# A minibinder against a lipocalin-like protein from a Myxococcales bacterium

The starting design is a 64-residue, three-helix minibinder that rests mainly through its third helix on strands and loops of a lipocalin-like domain-containing protein from a Myxococcales bacterium. Every structure and outcome here is computed, and nothing has been measured in a lab.

Target sequence: MRIVSILFAFTLLTACASEHESLQGTWSTNFDTEETITEDAWGANTIDQWDASTNTVIVRTPDDAEWSPGTYSKIIYTDPVEESFYYCIAAFGKETAEAALNEEVSVDDSDPDNAGCGDFAWTKMTLK

Starting binder: QNVTLEQIYDLLEEIKERYPKAAEHFENMFEEILKSGKDEQKQLRKLAIQMMAFIVIQMPFKPQ

Co-folded model of the target and the binder:
């Protein structure tokens, strides 16, 4: 009974892996670029918080960046399907994580190949 | 809050140095905005936001 209980606990912990963990990896984009998501980074930006209940990620741009240093951006992403997902930068360049989180931008994920991210297509991520 | 054409060209040039296909994508959007002429400043601001978002996520550091 103890061996079965230990195996069940390990399986349960694995099954409860966050959506953040499931999206970790190296992805090809529709811009012919690569993006790598890790436990603590989305590309060159640090992950400040990940809210899987709203598919929302707040990232912070490094202090030594050329563009928007030390500022926060909000990423909205779609649930992955067949090793692909989409994301949209719903806010960027905010002085605090709270400001980025509270930015209300209308996004529409019904046709992400073509529209819904500020009237433009979303970024498509395809697992390498 | 208004975006100048010079600002758009500067962003396109920045992206083009590393990611010419991405720059081509944004250039096509830019041309469609100018051809349409509808809500031009609003659409140019949205395009600038998308290019800045691309830069912040994909290329926050200038190449040396």
């Amino acid at each position: 009974m103890r061996i079965v209980s230990i195996l069940f606990a390990f399986t349960l912990l694995t099954a409860c892996a966050s959506e953040h963990e499931s999206l970790q990896g190296t992805w090809s984009t529709n811009f012919d670029t690569e993006e790598t998501i890790t436990e603590d980074a989305w590309g060159a930006n640090t992950i400040d918080q990940w809210d899987a209940s709203t598919n929302t990620v707040i990232v912070r741009t490094p202090d030594d960046a050329e563009w928007s240093p030390g500022t926060y951006s909000k990423i909205i992403y779609t649930d992955p399907v067949e090793e692909s997902f989409y994301y949209c930068i719903a806010a960027f360049g905010k002085e605090t994580a709270e400001a980025a989180l509270n930015e209300e931008v209308s996004v529409d994920d019904s046709d992400p190949d073509n529209a819904g991210c500020g009237d433009f297509a979303w970024t498509k991520m395809t697992l390498k | 809050q208004n975006v100048t054409l010079e600002q758009i060209y500067d962003l396109l040039e920045e992206i083009k140095e590393r990611y010419p296909k991405a720059a081509e994508h944004f250039e096509n959007m830019f041309e469609e905005i100018l051809k349409s002429g509808k809500d031009e400043q609003k659409q140019l601001r949205k395009l600038a936001i998308q290019m800045m978002a691309f830069i912040v996520i994909q290329m926050p550091f200038k190449p040396q």

Along helix 3, binder residues I49, M52, A53 and I57 cover the target's I89 and F92, while L47 and Q50 meet target F120. Binder K46 forms a salt bridge with target D119, and Q58 hydrogen-bonds to target T33 and E35. Helix 2 lies against target F31 and D32, helix 1 touches target W67, and the binder's tail follows the target loop from P62 to W67. This design is the first running best.

## The helices around target F31, E35 and W67

The first variant puts I55Y and Q58T on the binder, and predicted affinity roughly matches the running best. In helix 3, tyrosine 55 leans on target W67 as the isoleucine does. The shorter T58 still touches target E35, but trades the hydrogen bonds to T33 and E35 for one to target Y87. Gains and losses may cancel, and neither change is kept.

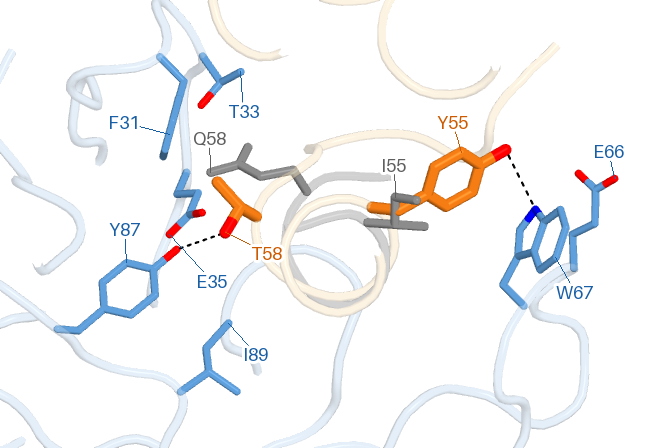
Q58T and I55Y, with old side chains gray, new ones orange and target residues blue, including T33, E35, W67 and Y87. The close-ups each come from a single predicted structure, whose polar contacts are dashed; the discussion ignores those that don't recur across predictions.

L11M with K21M leaves the binder about as sticky toward the target in the prediction. Position 11 in helix 1 loses its steady contact with target W67. In helix 2, M21 stays against target D32 but has no charge for a salt bridge. Neither lost interaction seems essential, and the starting design stays.

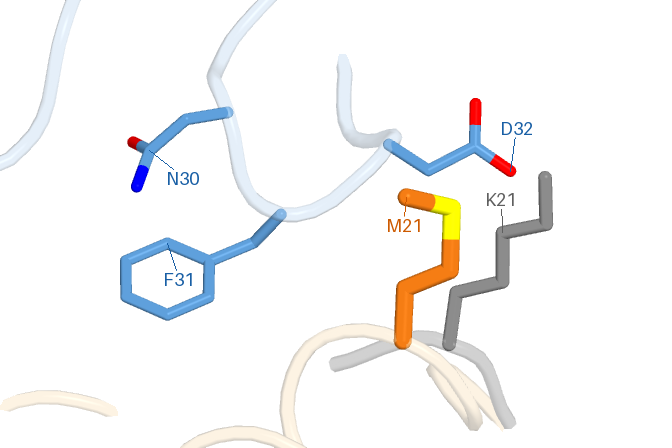
K21M beside target N30, F31 and D32.

The sequence containing E14D, K21D and H25N is predicted to bind more loosely and is dropped. The original residues touch target W67, D32 and F31 respectively, but the variant cannot be placed reliably, so its contacts are unknown. Since an uncharged methionine is tolerated at 21, repulsion between the new aspartate and target D32 is one plausible cause.

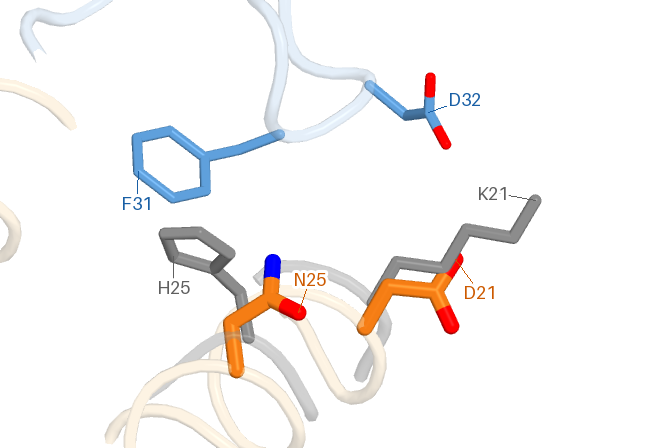
H25N and K21D with target F31 and D32.

With E14D and M29G, computed affinity is about level with the running best, which stays in place. The shorter acid at 14 still reaches target W67, while glycine at 29 in helix 2 gives up most of the contact with target F120. The methionine appears to contribute little.

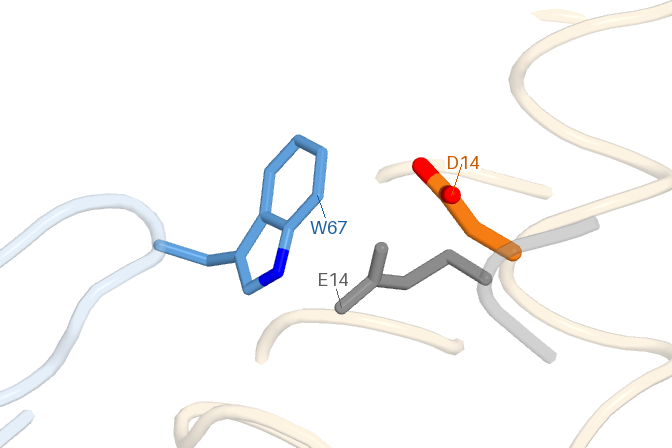
E14D next to target W67.

## Helix 3 and its neighbors on the target's strands and loops

I57F and Q58K together make the modelled binder far stickier. Where I57 rests on target I89, the larger F57 spreads over target V59, S73, I75, Y87, I89 and F92, a mostly nonpolar surface suited to an aromatic ring. K58 turns a hydrogen bond with target E35 into a salt bridge, hydrogen-bonds to target Y87 and T123, and lies along F31 and T33. The binder also shifts, letting its Q50 bond to the backbone of target D119. The credit cannot be divided between the changes, and both enter the new running best.

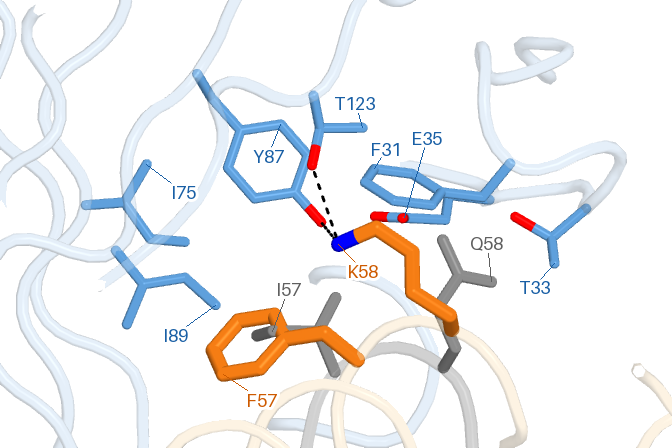
I57F and Q58K among target F31, T33, E35, I75, Y87, I89 and T123.

A sequence carrying Y19E and V56I is expected to bind more loosely than this running best and is set aside. Loop residue 19 still touches target T33, and I56 adds target T61 to the valine's contacts with W67 and F92. However, binder K58 loses its salt bridge to target E35 and its hydrogen bond to Y87. That may explain the decline, though either change could be responsible.

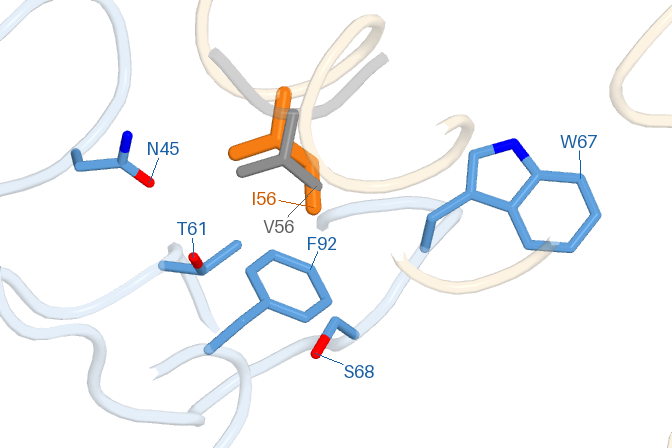
V56I near target T61, W67 and F92.

Pairing Y19E with A53G lowers predicted affinity sharply, and neither is kept. E19 again holds its contact with target T33. The methyl group of A53 sits against target F92 and F120, whereas glycine only grazes I89 and F92, and binder Q50 loses its bond to target D119. Glycine probably leaves a gap and makes helix 3 more flexible, although its effect is not isolated.

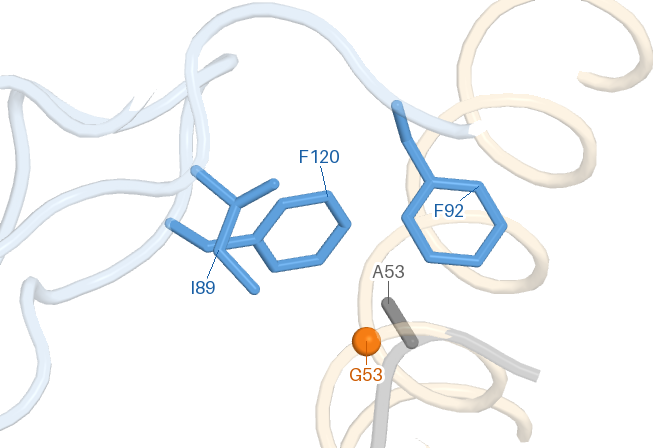
A53G facing target I89, F92 and F120.

E14D, K46N and Q50I render the binder much less sticky in the prediction, so the running best stands. D14 behaves like the glutamate, hydrogen-bonding to target W67 close to the negative charge of E66. The clearer differences are in helix 3: N46 loses the salt bridge to target D119, and I50 keeps target F120 but has no side-chain donor for the backbone of D119. Releasing this target loop is the likeliest cost.

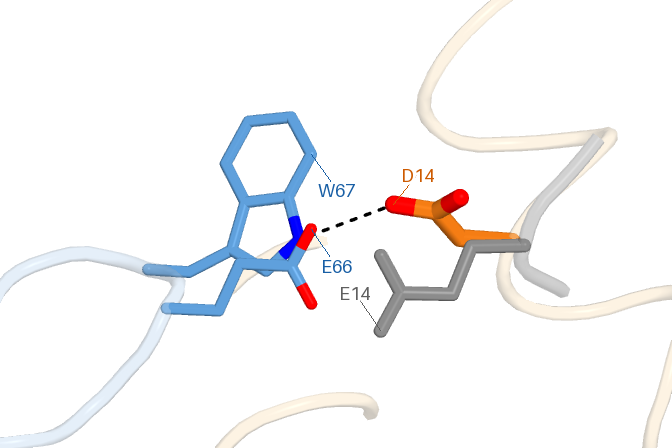
E14D beside target E66 and W67.

The sequence with M52G, A53R and F54Y is predicted to bind far more loosely and is discarded. In the running best, M52 touches target W67 and F92, A53 touches F92 and F120, and F54 touches F31. The variant has no dependable placement to compare. A long, charged arginine may fit poorly in the alanine's nonpolar space, but the other changes could matter too.

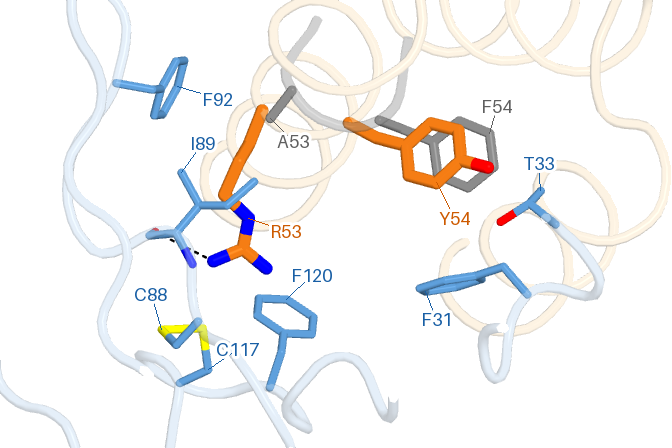
A53R and F54Y with target F31, T33, I89, F92 and F120.

With L11Y, E14W and K58N on the binder, computed affinity decreases, and the changes are dropped. Both new aromatic residues in helix 1 lie against target W67. N58 hydrogen-bonds to target T33 but lacks the lysine's links to E35, Y87 and T123, and the binder shifts. This suggests that length and positive charge are useful at 58.

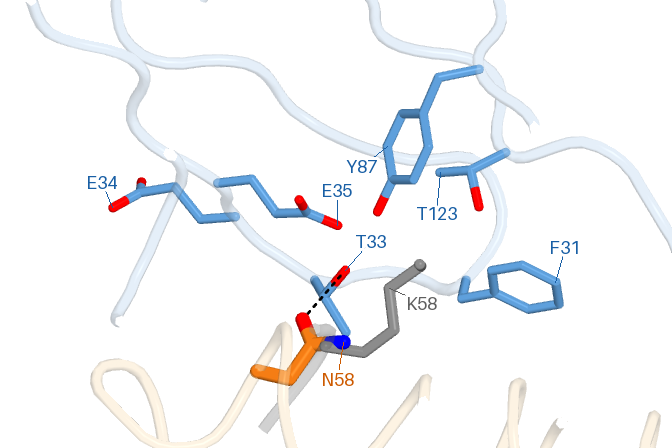
K58N near target T33, E35, Y87 and T123.

D10N and A53P make the modelled binder far less sticky and are not carried forward. Beforehand, D10 touches target W67 and A53 touches target F92 and F120; afterwards, the binder's position is too uncertain to read. Proline lacks the backbone hydrogen-bond donor that a helix needs, so distortion of helix 3 is a reasonable guess.

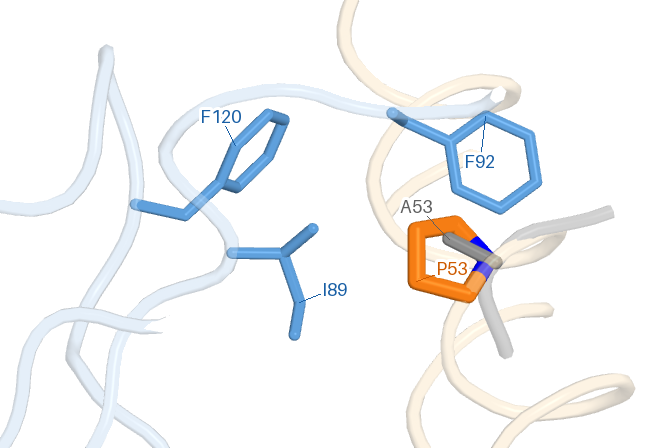
A53P with target I89, F92 and F120.

The sequence containing L11M, E14K and F57M is expected to bind less tightly, leaving the running best unchanged. M11 stays on target W67, and K14 replaces a like-charge pairing with a salt bridge to target E66. M57, however, reaches only target W42, I75 and I89, and binder K46 loses its salt bridge to target D119. Losing the ring's broad coverage may outweigh any benefit at 14.

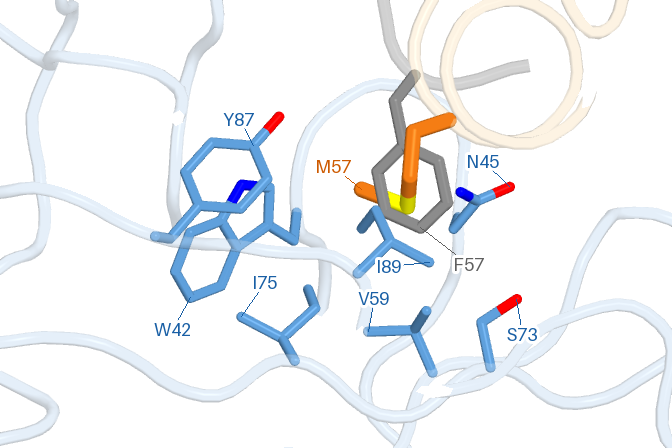
F57M among target W42, V59, I75, Y87 and I89.

The variant D10N, E14Q and F54M shows a large drop in predicted affinity and is set aside. N10 keeps only a faint contact with target W67, while Q14 hydrogen-bonds to target E66 as well as W67. M54 still meets target F31, but binder F57 loses target Y87. A ring at 54 may help seat helix 3, though these modest differences do not explain the size of the drop.

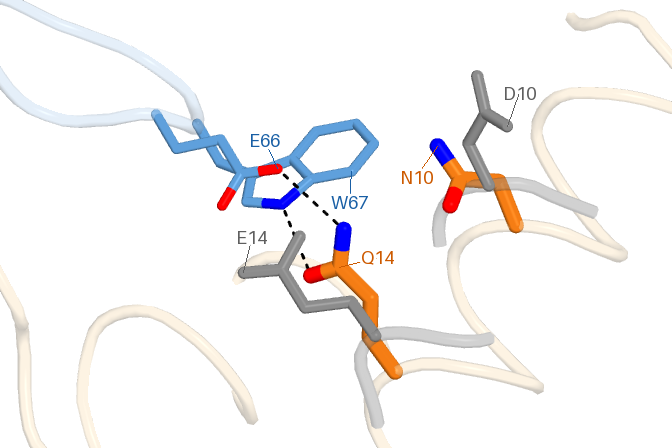
E14Q and D10N beside target E66 and W67.

## The binder's tail and helices near target P62 to W67

A53M, V56H and P60Y leave the binder much less sticky in the prediction, and none is kept. M53 lies on target I89 and F92 rather than F92 and F120, and H56 bonds to the backbone of target W67. In the tail, position 60 moves from target A44 to N30, F31, A121 and T123. Binder Q50 also loses its bond to target D119. The bulkier side chains seem to force a less favorable arrangement despite their new contacts.

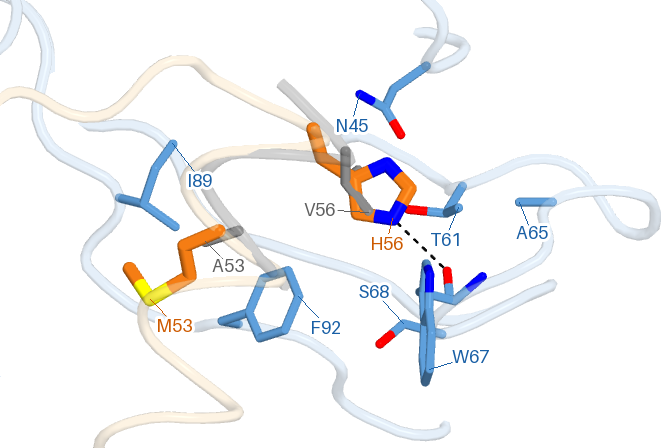
V56H and A53M near target W67, I89 and F92.

The sequence containing Q7E, E14I and F61K is predicted to bind more tightly and becomes the running best. Position 7 has no lasting target contact before or after. I14 puts a nonpolar side chain on target W67 and removes a negative charge near target E66. K61, replacing a phenylalanine that by now makes no steady contact, touches target P62 and forms a salt bridge with D64. The changes at 14 and 61 both plausibly suit this acidic loop, but neither is tested alone.

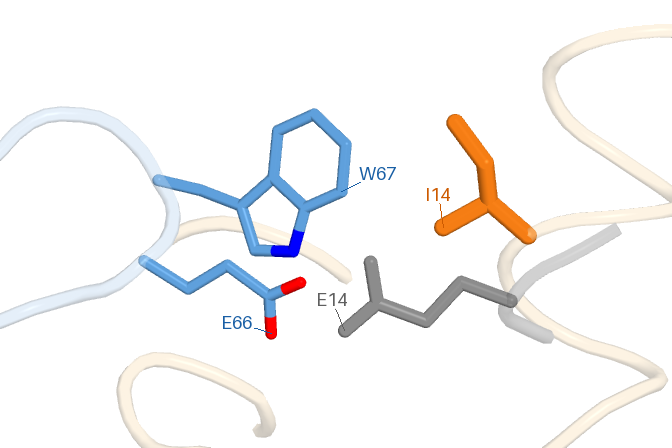
E14I beside target E66 and W67.

With A53G and K61F, computed affinity falls far below the running best, and both are dropped. Glycine only brushes target I89 and F92, which the alanine now rests on. F61 touches target A44, P62 and A65 but cannot pair with the charge of D64. Both variants containing A53G fare badly, which points toward the missing methyl group without excluding a cost at 61.

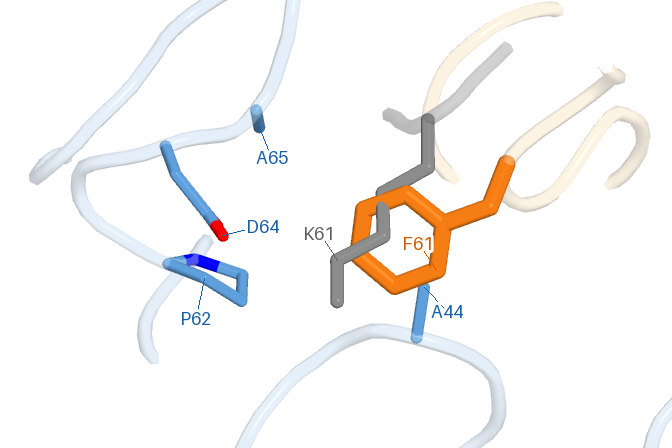
K61F near target A44, P62, D64 and A65.

K42R and P60A make the modelled binder stickier, and both are carried forward. Position 42 in helix 3 has no steady target contact with either side chain. A60 keeps target P62 but gives up the proline's contact with target A44 and its backbone hydrogen bond with E66. Elsewhere, binder F54 gains target T33 and binder K61 leaves target P62. A more flexible tail might help, but the contacts offer no clear explanation.

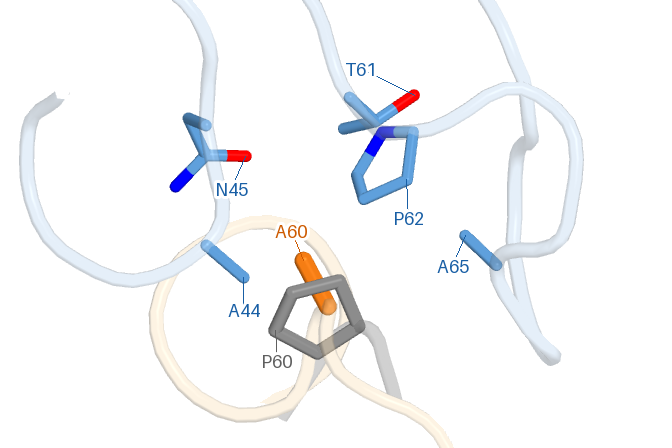
P60A near target A44, P62 and A65.

## The whole interface

The overall best design carries Q7E, E14I, K42R, I57F, Q58K, P60A and F61K. It is predicted to bind far better than the starting design, and its interface is modelled with confidence.

Final binder: QNVTLEEIYDLLEIIKERYPKAAEHFENMFEEILKSGKDEQRQLRKLAIQMMAFIVFKMAKKPQ

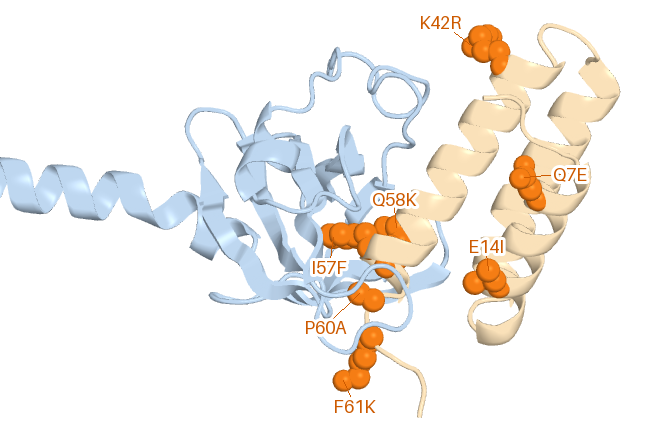
The final complex, with the target pale blue, the binder pale orange and side chains that differ from the start as orange spheres.

The predictions favor a binder anchored by helix 3. The large gain comes with an aromatic ring at 57, covering the target's strands around I75, Y87 and I89, together with a long, positive side chain at 58 that reaches target E35, Y87 and T123. Around this pair, they favor alanine at 53 against target I89 and F92, phenylalanine at 54 against target F31, and lysine at 46 with glutamine at 50 beside target D119.

Along the target's acidic loop, the favored combination is a nonpolar residue at 14 on target W67, alanine at 60 and lysine at 61, although that lysine's salt bridge is not among the final design's contacts.

Because every variant combines changes, the cautions are inferences. The predictions argue against glycine, proline or bulky residues at 53, replacing the rings at 54 and 57, shortening K58, removing the polar contacts to target D119, and placing an acid opposite target D32.